# Side-chain swaps in a minibinder against a bacterial anti-sigma factor antagonist

Target, a bacterial anti-sigma factor antagonist: MADLSIQVRNAGPVAVVQPQGFINAHTVRQFESALEDLVGRGQFTILINCKDLSYISSAGLGAIMGLIETVRENGGDILLCSLQENVHAIFETLGFTQLYRVFPGEEQALGAVAG

Starting binder: SGRDKRRAYALKLWKEMLEAVPDKNDPKYRAIAQLFANYVIDVGPGVTDKTLISHFRNNAIYLRDVFKALGHPDDEGYIRRLEASIAHLESALA

All structures and binding outcomes described here were estimated by computation, and none was measured.

## Binder helix 1 and the helices opposite

The first mutant, A to L at position 10, scored far below the starting design, which served as the initial running best. In the binder's first helix, A10 had rested against target G62, whereas the leucine mutant could not be placed on the target with confidence. Glycine has no side chain and lets a partner helix come very close, so there was probably room for a methyl group and little more.

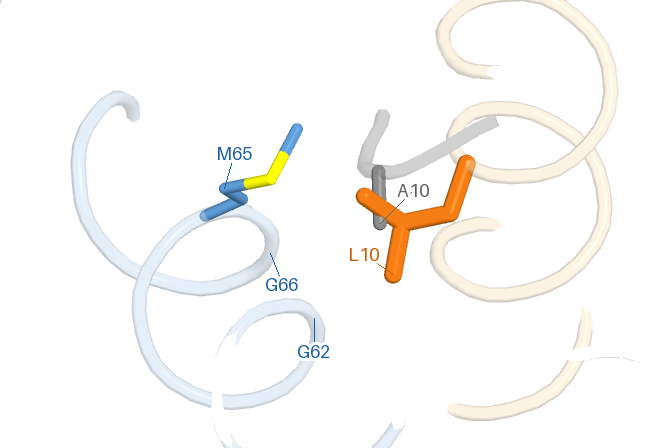
The A to L swap at position 10 near target G62, M65 and G66, with the old side chain in gray, the new one in orange and target residues in blue. These views use one predicted model apiece and draw its polar contacts as dashes; only those that persist from model to model count as bonds in the text.

Swapping Y to F at position 9 was computed to be strongly unfavorable. Binder Y9 had lain against target I68 and E69, and without its hydroxyl the model found no reliable binding arrangement. A polar ring tip may suit the neighborhood of a glutamate, but no hydrogen bond had been identified there, and the contacts did not explain so large an effect.

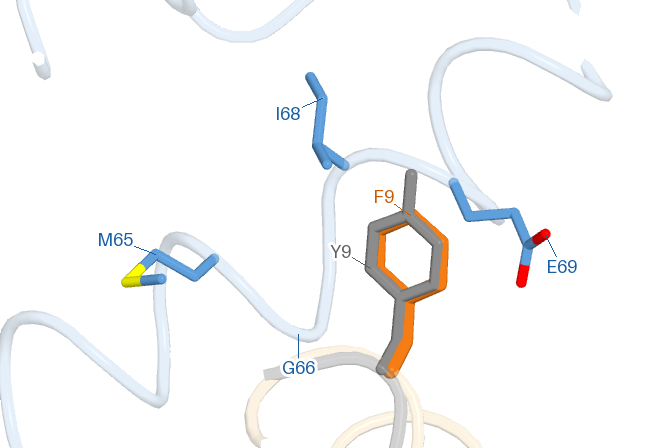
The Y to F swap at position 9, shown with target M65, G66, I68 and E69.

With R to Y at position 3, the predicted effect was large and negative. Binder R3 had formed a salt bridge with target E36 while lying against the like-charged target R29. The tyrosine removed that possible repulsion, donated or accepted a hydrogen bond at target S33 and still touched E36, but could not pair with its charge. The salt bridge was apparently worth more than these gains.

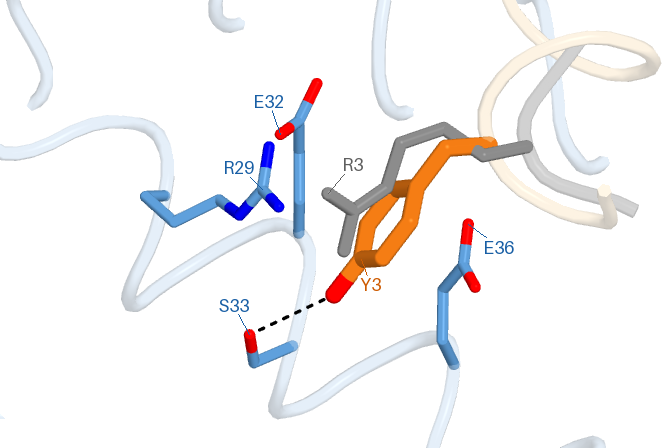
The R to Y swap at position 3 beside target R29, E32, S33 and E36.

## The target surface around M65, T93 and L94

The mutant carrying I to Y at position 32 underperformed the running best by a wide margin in silico. From the binder's second helix, I32 had fitted against target T93 and L94; with tyrosine, the placement of the binder became uncertain. A compact aliphatic group suits the methyl groups of these two residues, and a long, rigid ring may have been too much for the space.

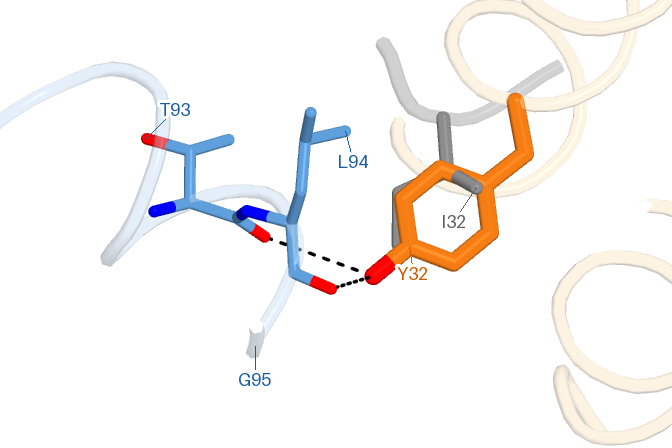
The I to Y swap at position 32, drawn with target T93, L94 and G95.

Replacing L with E at position 13 was predicted to be damaging. Both side chains reached target M65 from helix 1, so the contact survived and only its chemistry changed. A carboxylate gives up favorable contact with water when it lies against methionine and receives no countercharge in return, which probably accounted for the decline.

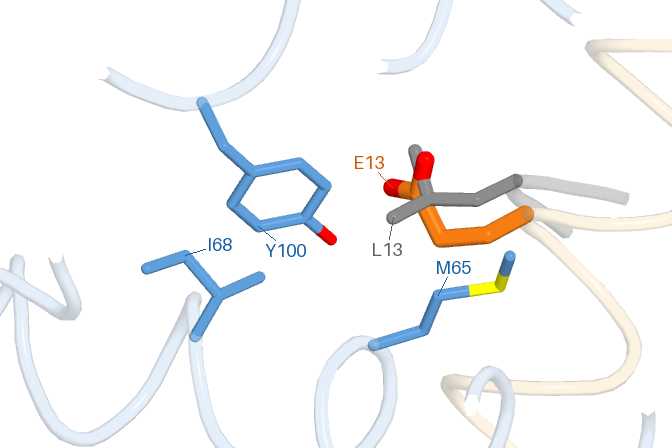
The L to E swap at position 13 near target M65, I68 and Y100.

L to R at position 35 scored far below the running best. Binder L35, on helix 2, had made a hydrogen bond from its backbone to target S58 and set its side chain against target L94. No dependable complex was obtained with arginine. Its length and charge were both plausible liabilities at a site where leucine had met another leucine.

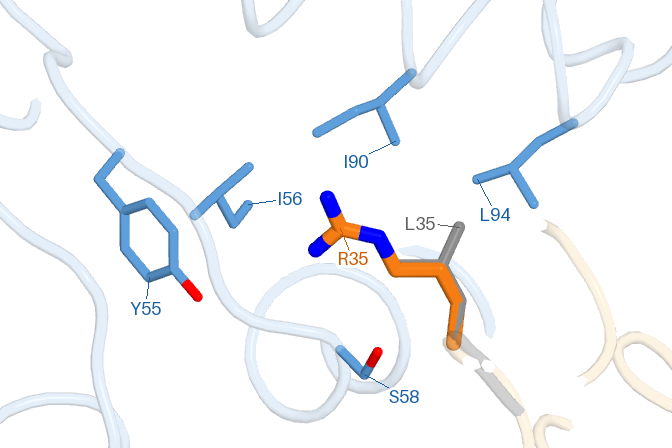
The L to R swap at position 35, overlaid on the earlier design's pose, with target Y55, I56, S58, I90 and L94.

A second swap at this site, L to I at position 35, was also computed to be strongly unfavorable. Isoleucine still touched target S58 and L94, but the backbone hydrogen bond to S58 was now made by binder Y39 instead. Elsewhere, binder W14 lost contact with target S58, binder M17 with target M65, and binder I32 with target L94. Moving the side-chain branch closer to the backbone seemed to unsettle both helices, suggesting that shape mattered here as well as hydrophobicity.

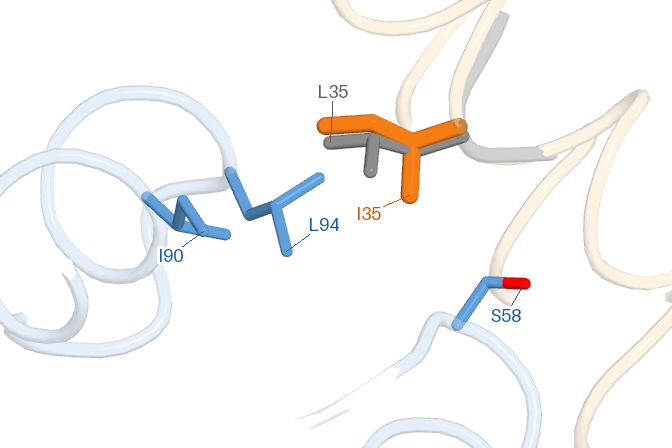
The L to I swap at position 35 with target S58, I90 and L94.

For K to Y at position 28, the predicted effect was strongly negative. Binder K28, on helix 2, had leaned on target T93, and the tyrosine did the same. The ring brought extra bulk without finding a new partner, but the contacts offered no clear reason for the size of the loss.

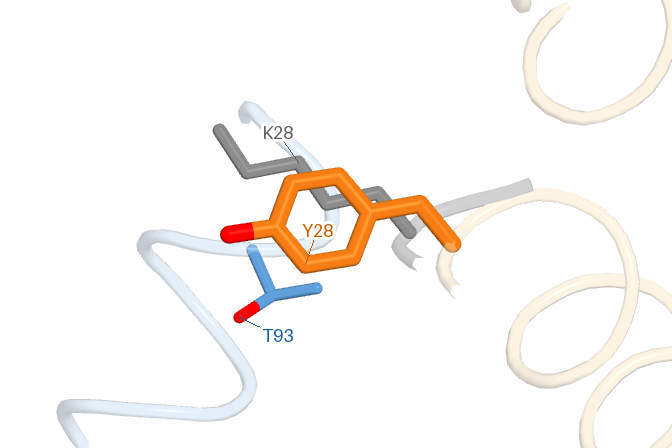
The K to Y swap at position 28 next to target T93.

The L to F swap at position 13 was predicted to be severely damaging. Where binder L13 had sat against target M65, phenylalanine left the model without a credible docking arrangement. Aromatic rings often pair well with methionine, so the difficulty was more likely steric. Taken with the glutamate mutant, this suggested a site suited to a nonpolar side chain of moderate size.

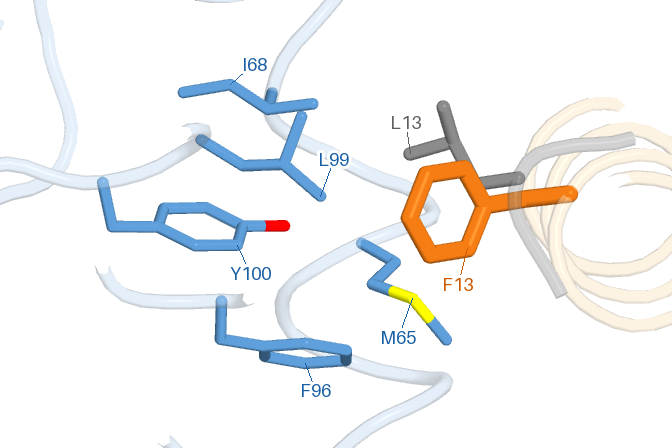
The L to F swap at position 13 among target M65, I68, F96, L99 and Y100.

## The binder's aromatic side chains

W to D at position 14 underperformed heavily in silico. Binder W14 had reached from helix 1 across target S58, L61, M65 and L94, and the aspartate mutant had no well-defined position on the target. The swap presumably cost twice, by removing a broad ring that covered a mostly hydrophobic patch and by introducing a charge in its place.

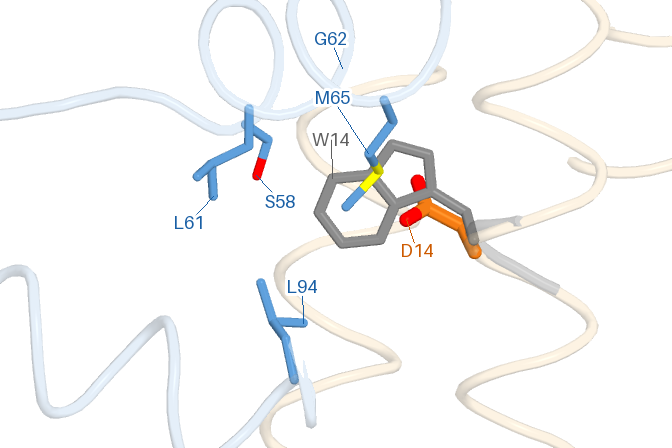
The W to D swap at position 14, overlaid on the earlier design's pose, with target S58, L61, G62, M65 and L94.

Changing Y to W at position 9 gave a mutant that scored well below the running best, a large drop. The contacts of binder Y9 with target I68 and E69 gave way to an uncertain complex. Since neither the smaller phenylalanine nor the larger tryptophan could stand in for tyrosine, aromatic character alone appeared insufficient. The site may have depended on both the ring's dimensions and its hydroxyl.

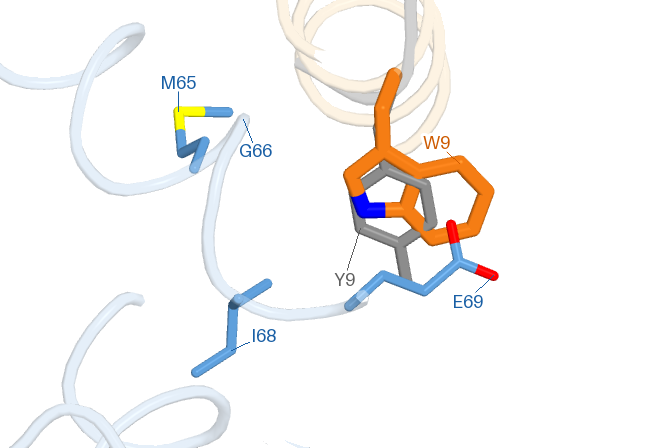
The Y to W swap at position 9, shown with target M65, G66, I68 and E69.

The Y to M swap at position 39 was computed to be highly unfavorable. Binder Y39, on helix 2, had covered target S58, A59 and G62, whereas the methionine mutant could not be docked reliably. These small residues form a shallow stretch of helix on which a flat ring can lie, and a narrow, flexible chain probably covered it less well.

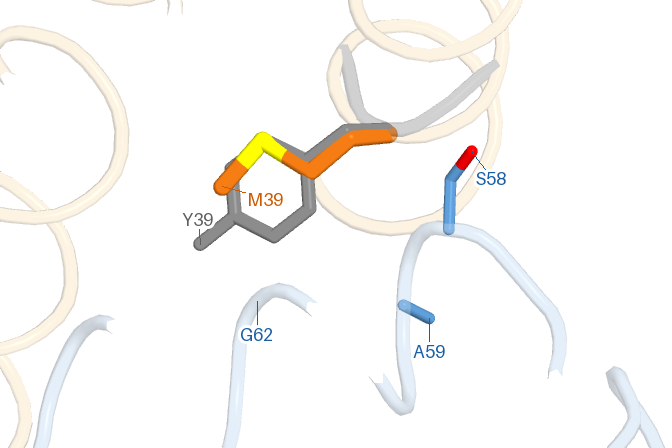
The Y to M swap at position 39, overlaid on the earlier design's pose, with target S58, A59 and G62.

## Contacts with target T93, L94 and A59

The mutant with A to K at position 31 outperformed the starting design by a wide margin in silico and became the running best. Binder A31, on helix 2, had only grazed target T93, while lysine was long enough to lie against it. Its methylene groups could plausibly cover the threonine while leaving the charged tip in water. No salt bridge appeared, and the fuller contact may have been only part of the explanation.

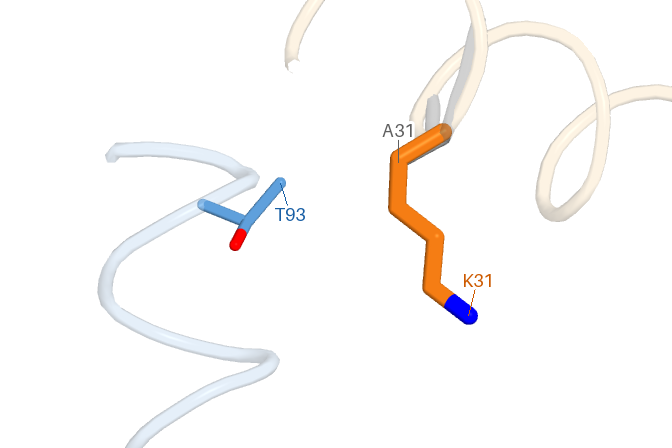
The A to K swap at position 31 next to target T93.

On this K31 background, L to T at position 35 was predicted to be very damaging. The backbone hydrogen bond from binder L35 to target S58 and its contact with target L94 were replaced by a poorly defined complex. Threonine is shorter and more polar than leucine and, like isoleucine, branches next to the backbone. All three replacements at this position were consistent with a close fit to leucine's shape.

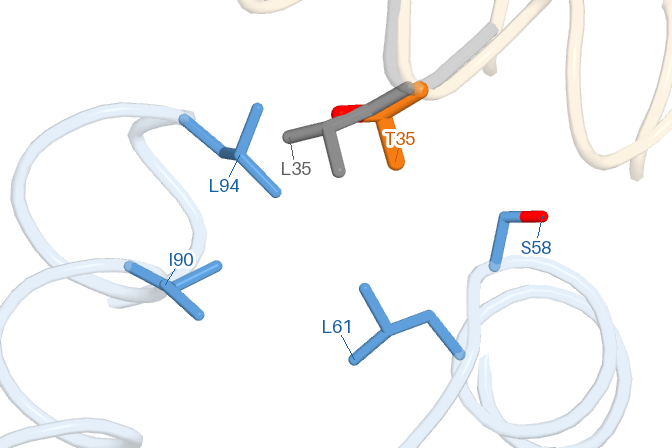
The L to T swap at position 35 with target S58, L61, I90 and L94.

K to E at position 31 scored below the running best, so the lysine was retained. Glutamate also lay against target T93, which indicated that reaching this residue was not the whole benefit. Lysine's longer hydrocarbon segment or its positive charge may have been preferable, although the contacts could not distinguish between these possibilities.

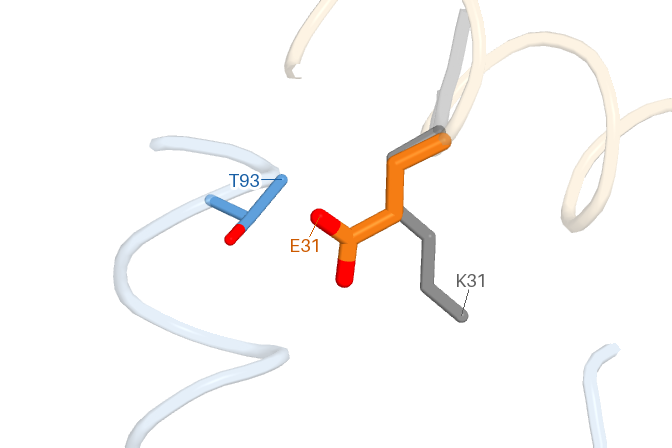
The K to E swap at position 31 next to target T93.

The predicted effect of M to R at position 17 was positive, and this mutant, which kept K31, became the running best. Binder M17, on helix 1, had nestled against target M65, L94 and F96. Arginine gave up that packing and formed a hydrogen bond to the backbone of target L94. Because L94 ends a helix just before the loop at G95, its carbonyl was probably free to accept a donor, and this directional bond may have outweighed the lost hydrophobic contact.

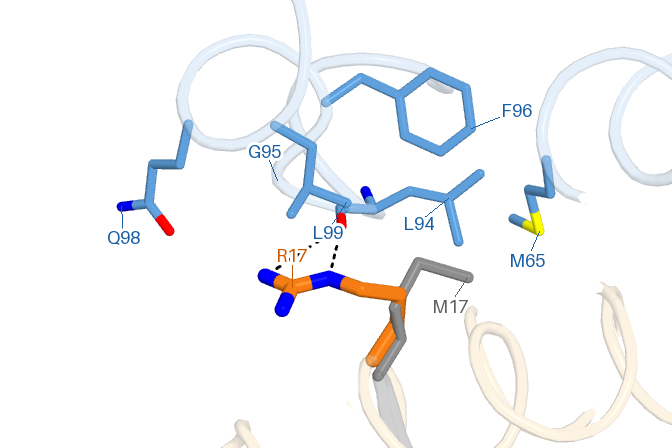
The M to R swap at position 17 near target M65, L94, G95, F96, Q98 and L99.

V to I at position 43 was predicted to be tolerated, with no clear change, and was not carried forward. Both valine and isoleucine met target A59 from binder helix 2. The added carbon reached no further target residue, consistent with a peripheral site that had room to spare.

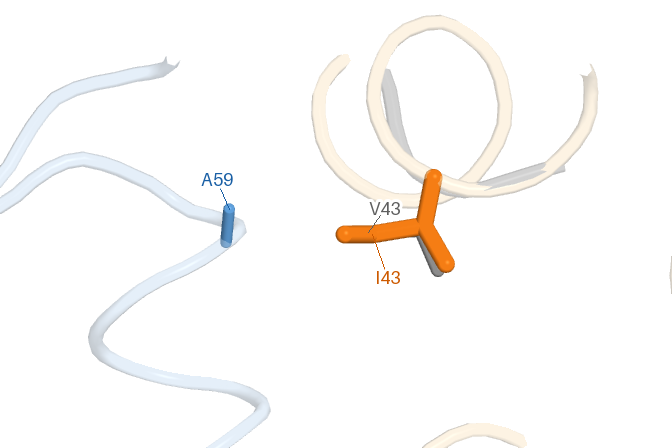
The V to I swap at position 43 next to target A59.

The mutant with K to P at position 28 scored about level with the running best, which was left unchanged. Binder K28 had rested on target T93, whereas proline made only glancing contact. That contact therefore seemed dispensable, at least with binder K31 also covering T93. The earlier tyrosine mutant had more likely suffered from its added bulk than from the loss of lysine.

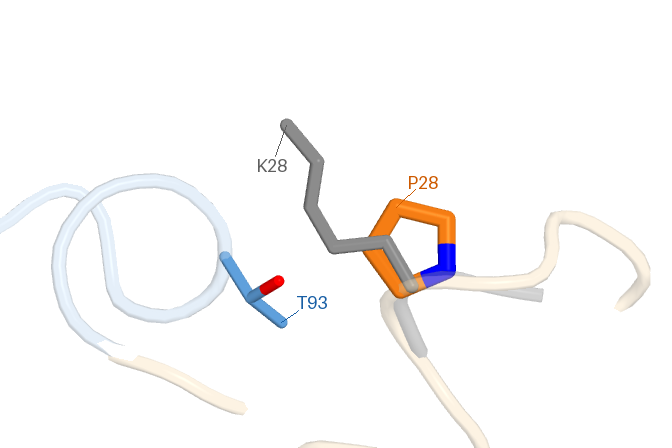
The K to P swap at position 28 next to target T93.

## The complete interface

The best design overall carried two swaps, A to K at position 31 and M to R at position 17. It scored far above the starting design, and its interface was predicted with confidence.

Final binder: SGRDKRRAYALKLWKERLEAVPDKNDPKYRKIAQLFANYVIDVGPGVTDKTLISHFRNNAIYLRDVFKALGHPDDEGYIRRLEASIAHLESALA

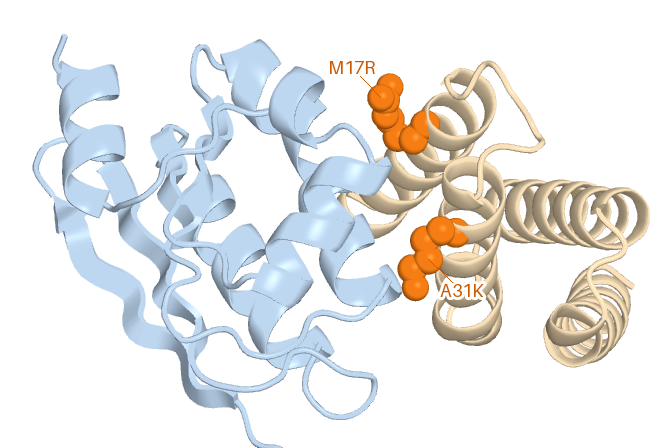
The whole final complex, with the target in pale blue, the binder in pale orange and the side chains that differ from the start as orange spheres.

The predictions favored a closely fitted, largely nonpolar center. On the binder, this meant a small residue at position 10 against target G62, leucine at 13 against M65, and a broad tryptophan at 14 across S58, L61, M65 and L94. Helix 2 supplied a compact isoleucine at 32 against target T93 and L94, and leucine at 35 beside S58 and L94. Tyrosine was preferred at 9, against target I68 and E69, and at 39, over target S58, A59 and G62.

Around this center, the predictions favored long, basic side chains on the binder: R3 paired with target E36, R17 bonded to the backbone of target L94, and K31 lying on target T93. Binder R6 and R7 also formed modelled salt bridges, with target E36 and E32 respectively, but were never varied. There was some latitude at binder position 43, which accepted isoleucine, and at 28, which accepted proline.

The predictions argued against extra bulk at binder positions 9, 10, 13, 28 and 32, against acidic side chains at 13, 14 and 31, and against giving up the salt bridge at 3 or the ring at 39. Even conservative swaps, such as Y to F at position 9 and L to I at position 35, carried large computed penalties, so a matching chemical class was not enough where the fit appeared to be close.